Our starting design is a nanobody bound, in the model, to the bacterial UPF0235 protein E6K71_10640.

Here is the target: MRLKLRVTPKSRADEIVGMREDGALHVRVSAAPESGKANDAVIRLLRQVLGLPGSAVRLKAGASSRDKWVELDGIDAAELTRRLGTDRT

And here is the nanobody: QVQLVESGGGLVQAGGSLRLSCAASGFTYIPLAMGWYRQAPGKEREFVAAIWIAGGTTYYADSVKGRFTISRDNAKNTVYLQMNSLKPEDTAVYYCAVGGIGRTPSEIRFHYWGQGTQVTVSS

Backbone model:
């Protein structure tokens, strides 16, 4: 599936913080925006929170923008919602 | 900017009920996690309840299970705490909190806090 992101760099931690009105997932990362470190942090965060393998999360657009699109393999919109809604299980 | 404003606190007799509200403003997104903490005089702030945006999943401290109910209205960015069967040990300042989830699923991280509302339960 394709997932729209809004990314805030230079934050205190890497976190998924909420859902924007346009349907984008709002994400914070501690990495600076320069040299692609923020993009790497976003990919790592999504992999870990969603329990996906490293190749299953790919940046498709917005490499130099705070508005990004990622492709998620092996997960659909219903499963994405379920994994974001489950806590420590 | 971001502001959390609690209301609905007050003085109530043991066995009574109160409903707390917390209006969150200044957010450009619907927060993933909202919750309530409380702090009694001379004690550390303790977890009371949390609710997640997706699925309405709720969590409660053991001391309040079956008596308190957390809910949220995402259209208003408002979280509620219905407190029933109140006891004197529920007396505390109640804080609203907003947070997200980090890399470890075991940890909700609350970053925004309200100023608190006093709840006093008399015997």
């Amino acid at each position: 599936m394709r997932l729209k992101l809004r990314v805030t760099p230079k934050s205190r931690a890497d976190e998924i913080v909420g859902m924007r009105e346009d349907g984008a997932l709002h994400v914070r990362v501690s990495a600076a925006p320069e040299s692609g470190k923020a993009n790497d942090a976003v990919i790592r965060l999504l992999r870990q929170v969603l329990g996906l393998p490293g190749s299953a999360v790919r940046l498709k657009a917005g490499a130099s923008s705070r508005d990004k699109w990622v492709e998620l393999d092996g997960i659909d919109a219903a499963e994405l919602t379920r994994r974001l809604g489950t806590d420590r299980t | 900017q971001v502001q959390l404003v609690e209301s609905g606190g007050g003085l109530v007799q043991a066995g009574g009920s109160l409903r707390l509200s917390c209006a969150a403003s200044g957010f450009t997104y619907i927060p993933l996690a909202m919750g309530w903490y409380r702090q009694a005089p001379g004690k550390e702030r303790e977890f009371v309840a949390a609710i997640w945006i997706a699925g309405g999943t709720t969590y409660y401290a053991d001391s309040v299970k079956g008596r308190f109910t957390i809910s949220r209205d995402n259209a208003k960015n408002t979280v509620y705490l219905q407190m029933n069967s109140l006891k004197p040990e529920d007396t505390a300042v109640y804080y609203c909190a907003v947070g997200g989830i980090g890399r470890t699923p075991s940890e909700i991280r609350f970053h925004y806090w309200g100023q608190g509302t006093q709840v006093t339960v008399s015997s």

Numbering runs sequentially along each chain, with no antibody scheme. The binder's CDR1 lies along the target's strand from I16 to R20, making backbone hydrogen bonds. CDR2 rests against target L84, G85 and D87, while CDR3 reaches E15, I16, R28 and the helix bearing Q48 and V49. Every structure and outcome here is computed; nothing has been measured.

We begin with L32→P + R103→Y. Binder L32 touches target I16 and shares a backbone hydrogen bond with V17; R103 rests on target Q48, near the like-charged R44. The variant is predicted to engage the target far less strongly than the starting design. No reliable pose emerges. Proline lacks a backbone NH and could disrupt the pairing with V17, though the tyrosine may share the blame.

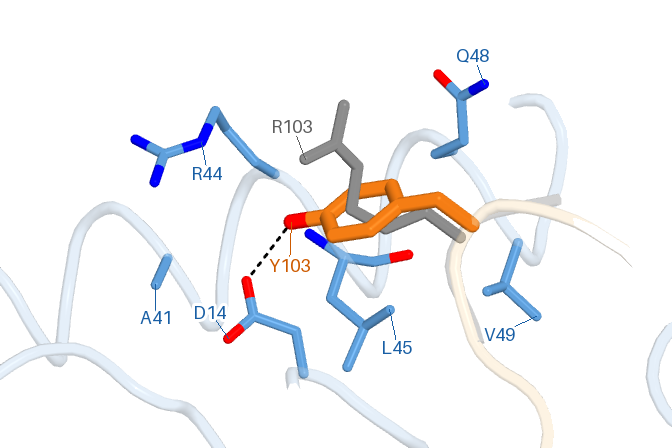
R103→Y near target R44, L45 and Q48, with the old side chain gray, the new one orange and target residues blue. Only one of the repeated predictions is pictured each time, with dashes for its possible hydrogen bonds; the text counts only contacts that most of the models share.

Next comes Y29→L + S106→N. Binder Y29 spreads over target V17, G18, R20 and H26, and S106 touches target R88. Engineered into the starting design, the pair greatly loosens predicted binding. The model cannot place this binder with confidence. Losing the broad aromatic face is a plausible cause, but the substitutions are not separated.

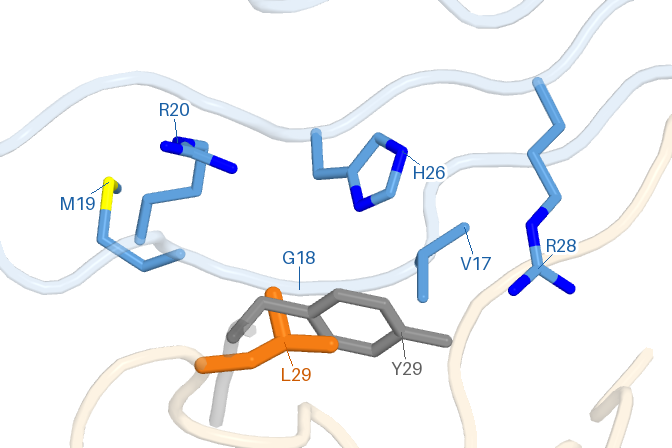
Y29→L beside target V17 through R20, H26 and R28.

Now take A54→L, where the binder's alanine only grazes target T81 and G85. This substitution is expected to leave binding about as it is. The leucine settles against target T81 and L84, so there seems to be room, but little reward for filling it. We keep the starting design.

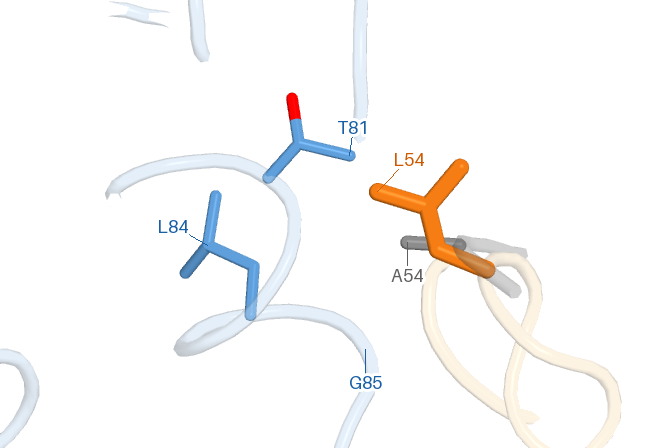
A54→L beside target T81, L84 and G85.

With P31→G, we change a binder proline that just brushes target V17 and G18. In the modelled complex, the variant binds far less favorably, and its pose is uncertain. Such light contact hardly explains that. More likely, the rigid proline holds CDR1 in shape for backbone pairing, and glycine lets it move.

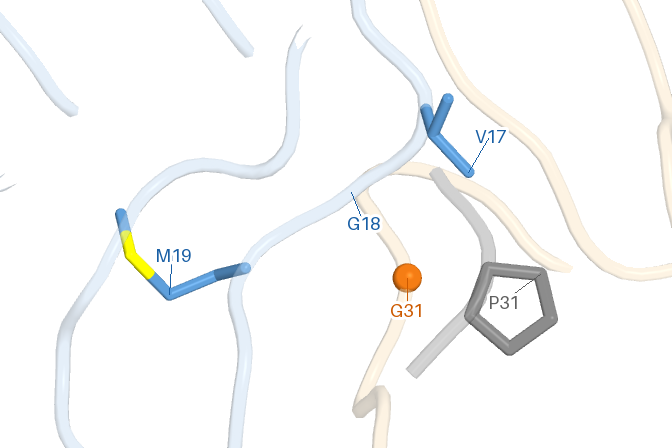
P31→G beside target V17, G18 and M19.

The following trial is Y59→F + S106→A. Binder Y59 lies against target D87 and hydrogen-bonds to it, backbone included; S106 touches target R88. The variant is predicted to engage the target about as strongly as before. Neither new residue keeps a steady contact, while binder W52 gains a hydrogen bond to the backbone of target G85. Both hydroxyls look dispensable, or their loss is offset. The starting design stays.

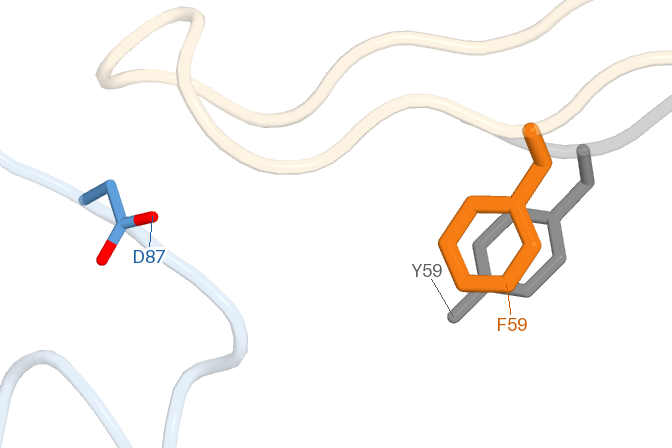
Y59→F beside target D87.

Consider W52→R, replacing a binder tryptophan that rests on target L84 and G85. This tightens predicted binding and becomes the best design so far. The arginine runs along target G85, T86 and D87, where a flexible, positive side chain plausibly suits the acidic loop. Binder L32 picks up target G18 and R109 picks up A13, although Y59 loses some of its hold on D87.

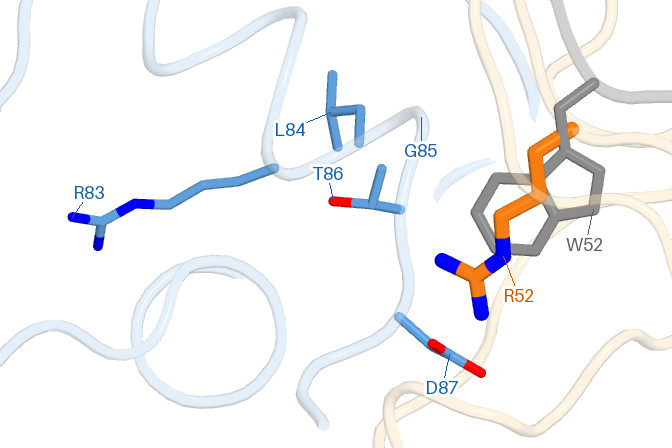
W52→R beside target R83 through D87.

On that background we try L32→I + I101→Y + R103→S. Binder L32 now contacts target I16, V17, G18 and L84. I101 pairs its backbone with target I16 and touches V49, and R103 touches target D14 and Q48. The combination is expected to weaken binding sharply, and it yields no dependable pose. Tyrosine may be too bulky beside V49, but we cannot single it out.

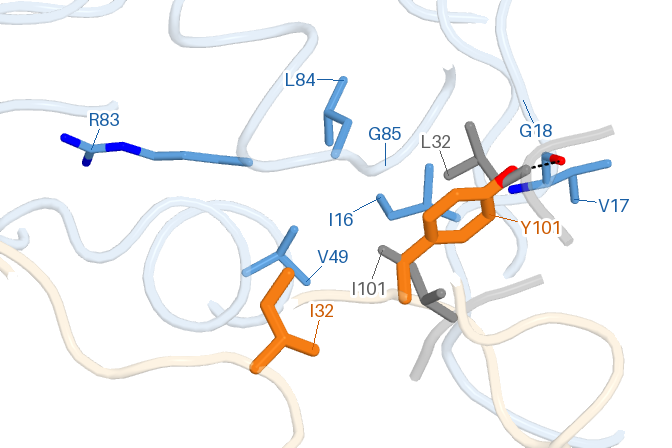
I101→Y + L32→I near target I16, V17, G18, V49 and L84.

Then we have I30→R + R103→P + T104→R. Binder I30 shares a backbone hydrogen bond with target M19, R103 sits by target D14, Q48 and R44, and T104 has no lasting contact. In the model, this variant binds more favorably than the best design so far, and we carry all three substitutions forward.

R30 keeps the backbone bond, P103 nestles against target L45 and Q48, and R104 stays clear of the target. Elsewhere, binder A54 meets target L84, and Y59 and S106 gain contact with D87. Proline may help by removing repulsion from R44 and stiffening CDR3, though the credit belongs to the set.

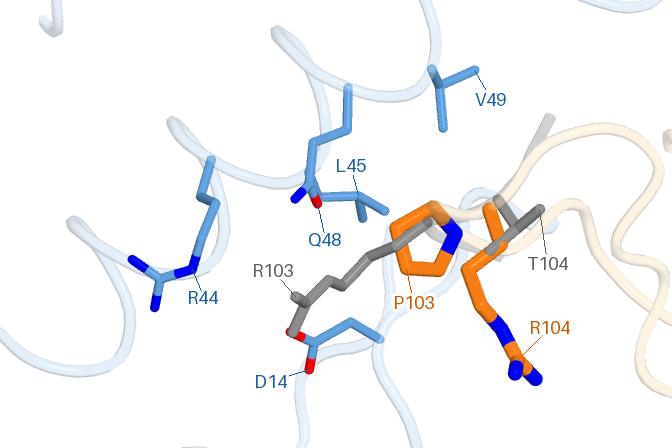
R103→P + T104→R near target D14, R44, L45, Q48 and V49.

Next is G99→K, at a binder glycine that scarcely reaches target V17. The variant is predicted to engage the target much less strongly than the best design so far. With no trustworthy pose to inspect, we can only infer that the base of CDR3 lacks room for lysine or needs glycine's backbone freedom.

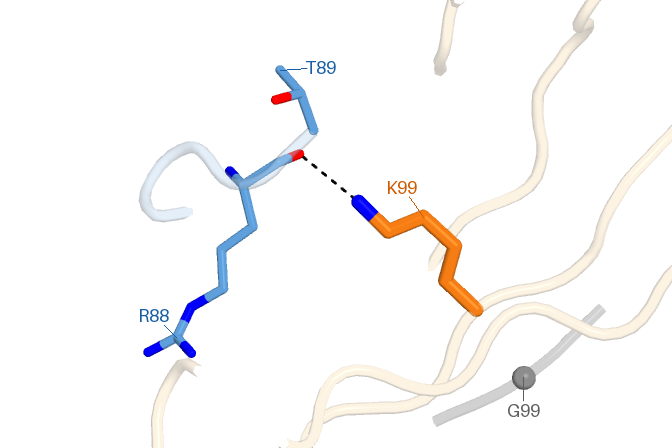
G99→K with target R88 and T89.

Now comes A54→L + S106→G. Binder A54 touches target L84, and S106 hydrogen-bonds to target D87. Together they tighten predicted binding, giving a new best design so far. L54 contacts target T81 and L84, while G106 has no steady partner and binder Y59 no longer leans on D87. Leucine alone was neutral earlier, so the gain may reflect a freer CDR3 or the changed background.

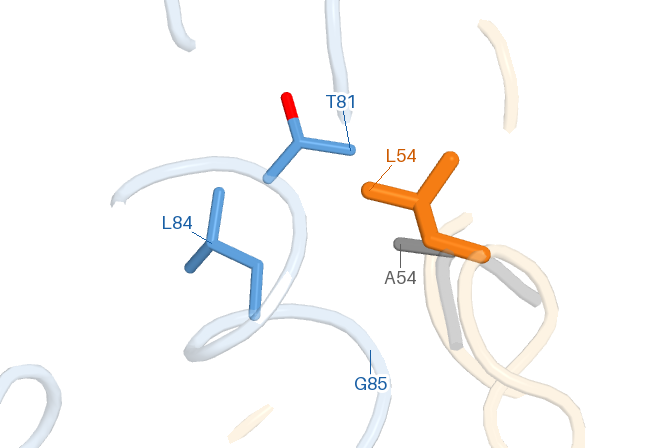
A54→L beside target T81, L84 and G85.

We turn to R52→F, where the binder's arginine lies along target G85 and T86. This is expected to weaken binding, so arginine stays. Phenylalanine touches only G85, and binder L32 and R109 also lose contacts. Like the original tryptophan, this ring seems a poorer match for the polar loop.

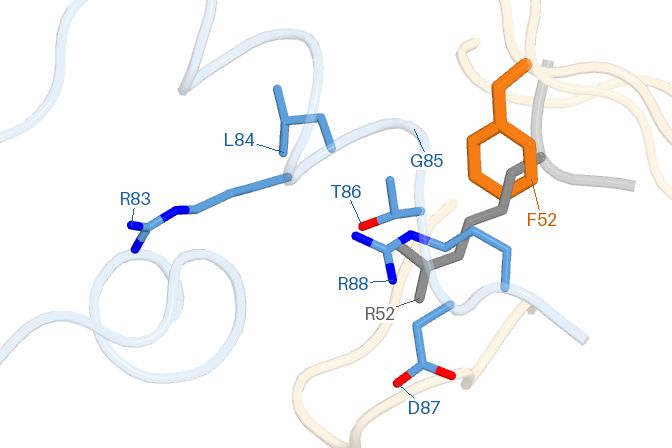
R52→F beside target R83 through R88.

In Y29→W, we change the binder tyrosine covering target V17 through R20 and H26. The modelled variant binds about as favorably as the best design so far, which we retain. Tryptophan extends to target R6, A24 and L25, but leaves V17, and binder L32 loses its backbone bond to that residue. The gains and losses may cancel.

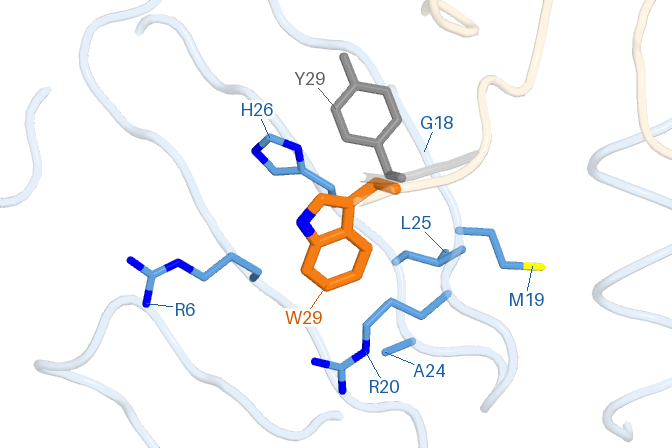
Y29→W beside target R6, G18 through R20, and A24 through H26.

Now take L32→I + R52→H + I101→V. Binder L32 contacts target I16 through G18 and L84, R52 lies along G85 and T86, and I101 touches V49. The variant is predicted to engage the target less strongly, and we set it aside. V101 keeps the old contacts and I32 keeps its backbone bond, but I32 loses G18 and L84. H52 hydrogen-bonds to the backbone of L84 and gives up T86. Reduced reach at either 32 or 52 could be responsible.

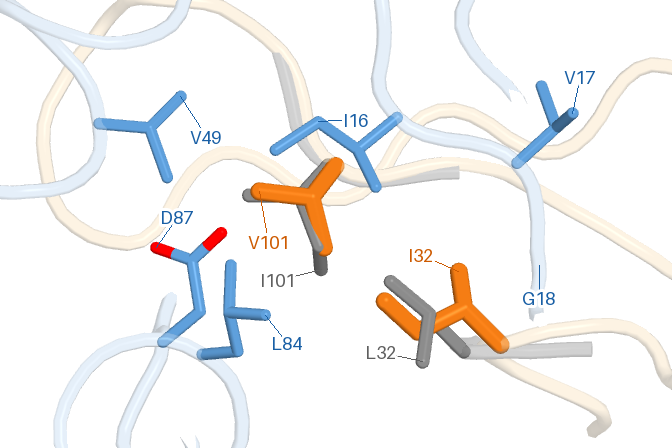
L32→I + I101→V near target I16, V17, G18, V49 and L84.

Another trial combines T28→Q + R30→L + G55→N. Binder T28 skims target R20 and E21, R30 pairs its backbone with M19, and G55 skims G85. These substitutions roughly preserve predicted binding and are not carried forward. Q28 remains peripheral, L30 keeps the backbone bond, and N55 rests on G85. Position 30 apparently works through its main chain, which would explain its tolerance.

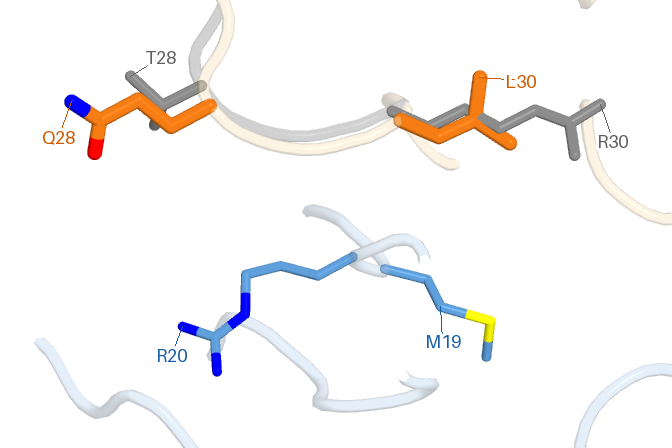
R30→L + T28→Q beside target M19 and R20.

Then comes Y29→L + G102→N. Binder Y29 covers target V17 through R20 and H26, while G102 lightly touches target D14, E15, L45 and V49. The pair is expected to weaken binding greatly. L29 loses V17 and M19, binder L32 loses its backbone bond to V17, and N102 makes only faint contact. Both variants with L29 fare badly, which suggests a need for a ring, though neither tests leucine alone.

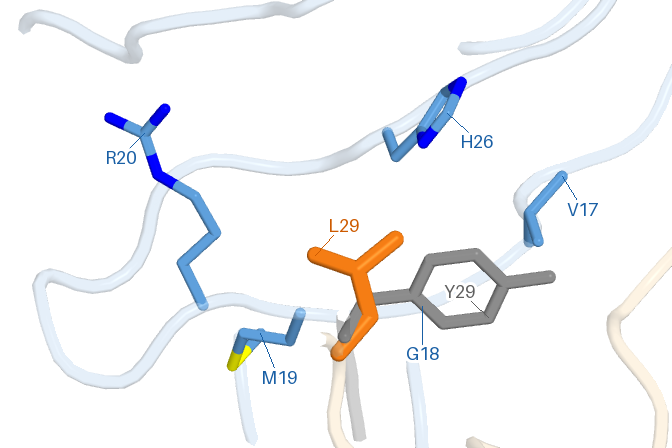
Y29→L beside target V17 through R20 and H26.

Next we try R30→T + L54→N. Binder R30 pairs its backbone with target M19, and L54 rests on target T81 and L84. In the model, the variant binds more favorably than the best design so far, and we keep both substitutions.

T30 preserves the backbone bond, while N54 hardly reaches T81. Around it, CDR2 shifts its contacts: binder R52 hydrogen-bonds to the backbone of target L84, I53 rests on L84, and T57 pairs backbone to backbone with G85. R52 leaves target T86, and I101 leaves V49. A better-seated CDR2 may explain the gain, but neither substitution is isolated.

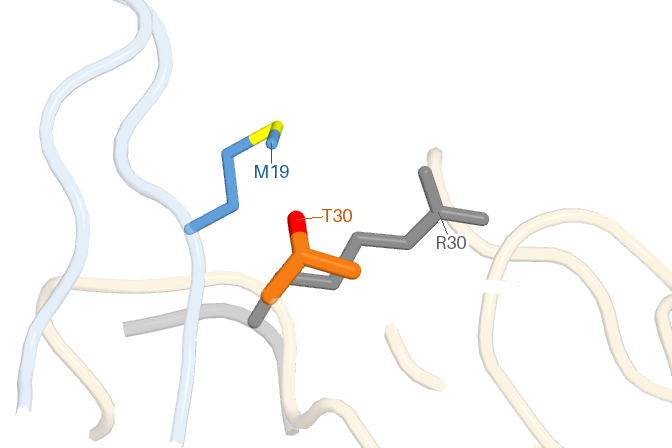
R30→T beside target M19.

That variant is the best overall, with a confidently modelled interface and far better predicted binding than the start. It carries I30→T + W52→R + A54→N + R103→P + T104→R + S106→G.

Here is its sequence: QVQLVESGGGLVQAGGSLRLSCAASGFTYTPLAMGWYRQAPGKEREFVAAIRINGGTTYYADSVKGRFTISRDNAKNTVYLQMNSLKPEDTAVYYCAVGGIGPRPGEIRFHYWGQGTQVTVSS

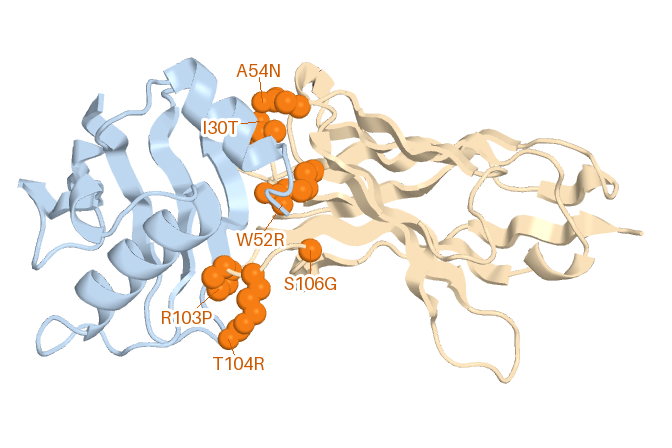
The final complex, with the target pale blue, the binder pale orange and side chains that differ from the start as orange spheres.

So what does this target want? The predictions favor backbone pairing with its strand: binder 101 with target I16, 32 with V17, and 30 with M19. They favor an aromatic ring at binder 29, proline at 31 and leucine at 32, while the side chain at 30 can vary.

At the target's L84 to D87 stretch, they favor arginine at binder 52, which forms a salt bridge with D87 in the final model, supported by T57 and Y59. Position 54 need not be hydrophobic. In CDR3, the favored design has glycine at 99, an aliphatic residue at 101 and proline at 103, against target L45 and Q48. Binder R109, H111 and Y112 hold target E15 and R28, though they were never varied.

The predictions argue against glycine at binder 31, lysine at 99 and the aromatic rings tried at 52. Less certainly, since they came with other substitutions, they discourage leucine at 29, proline at 32 and tyrosine at 101.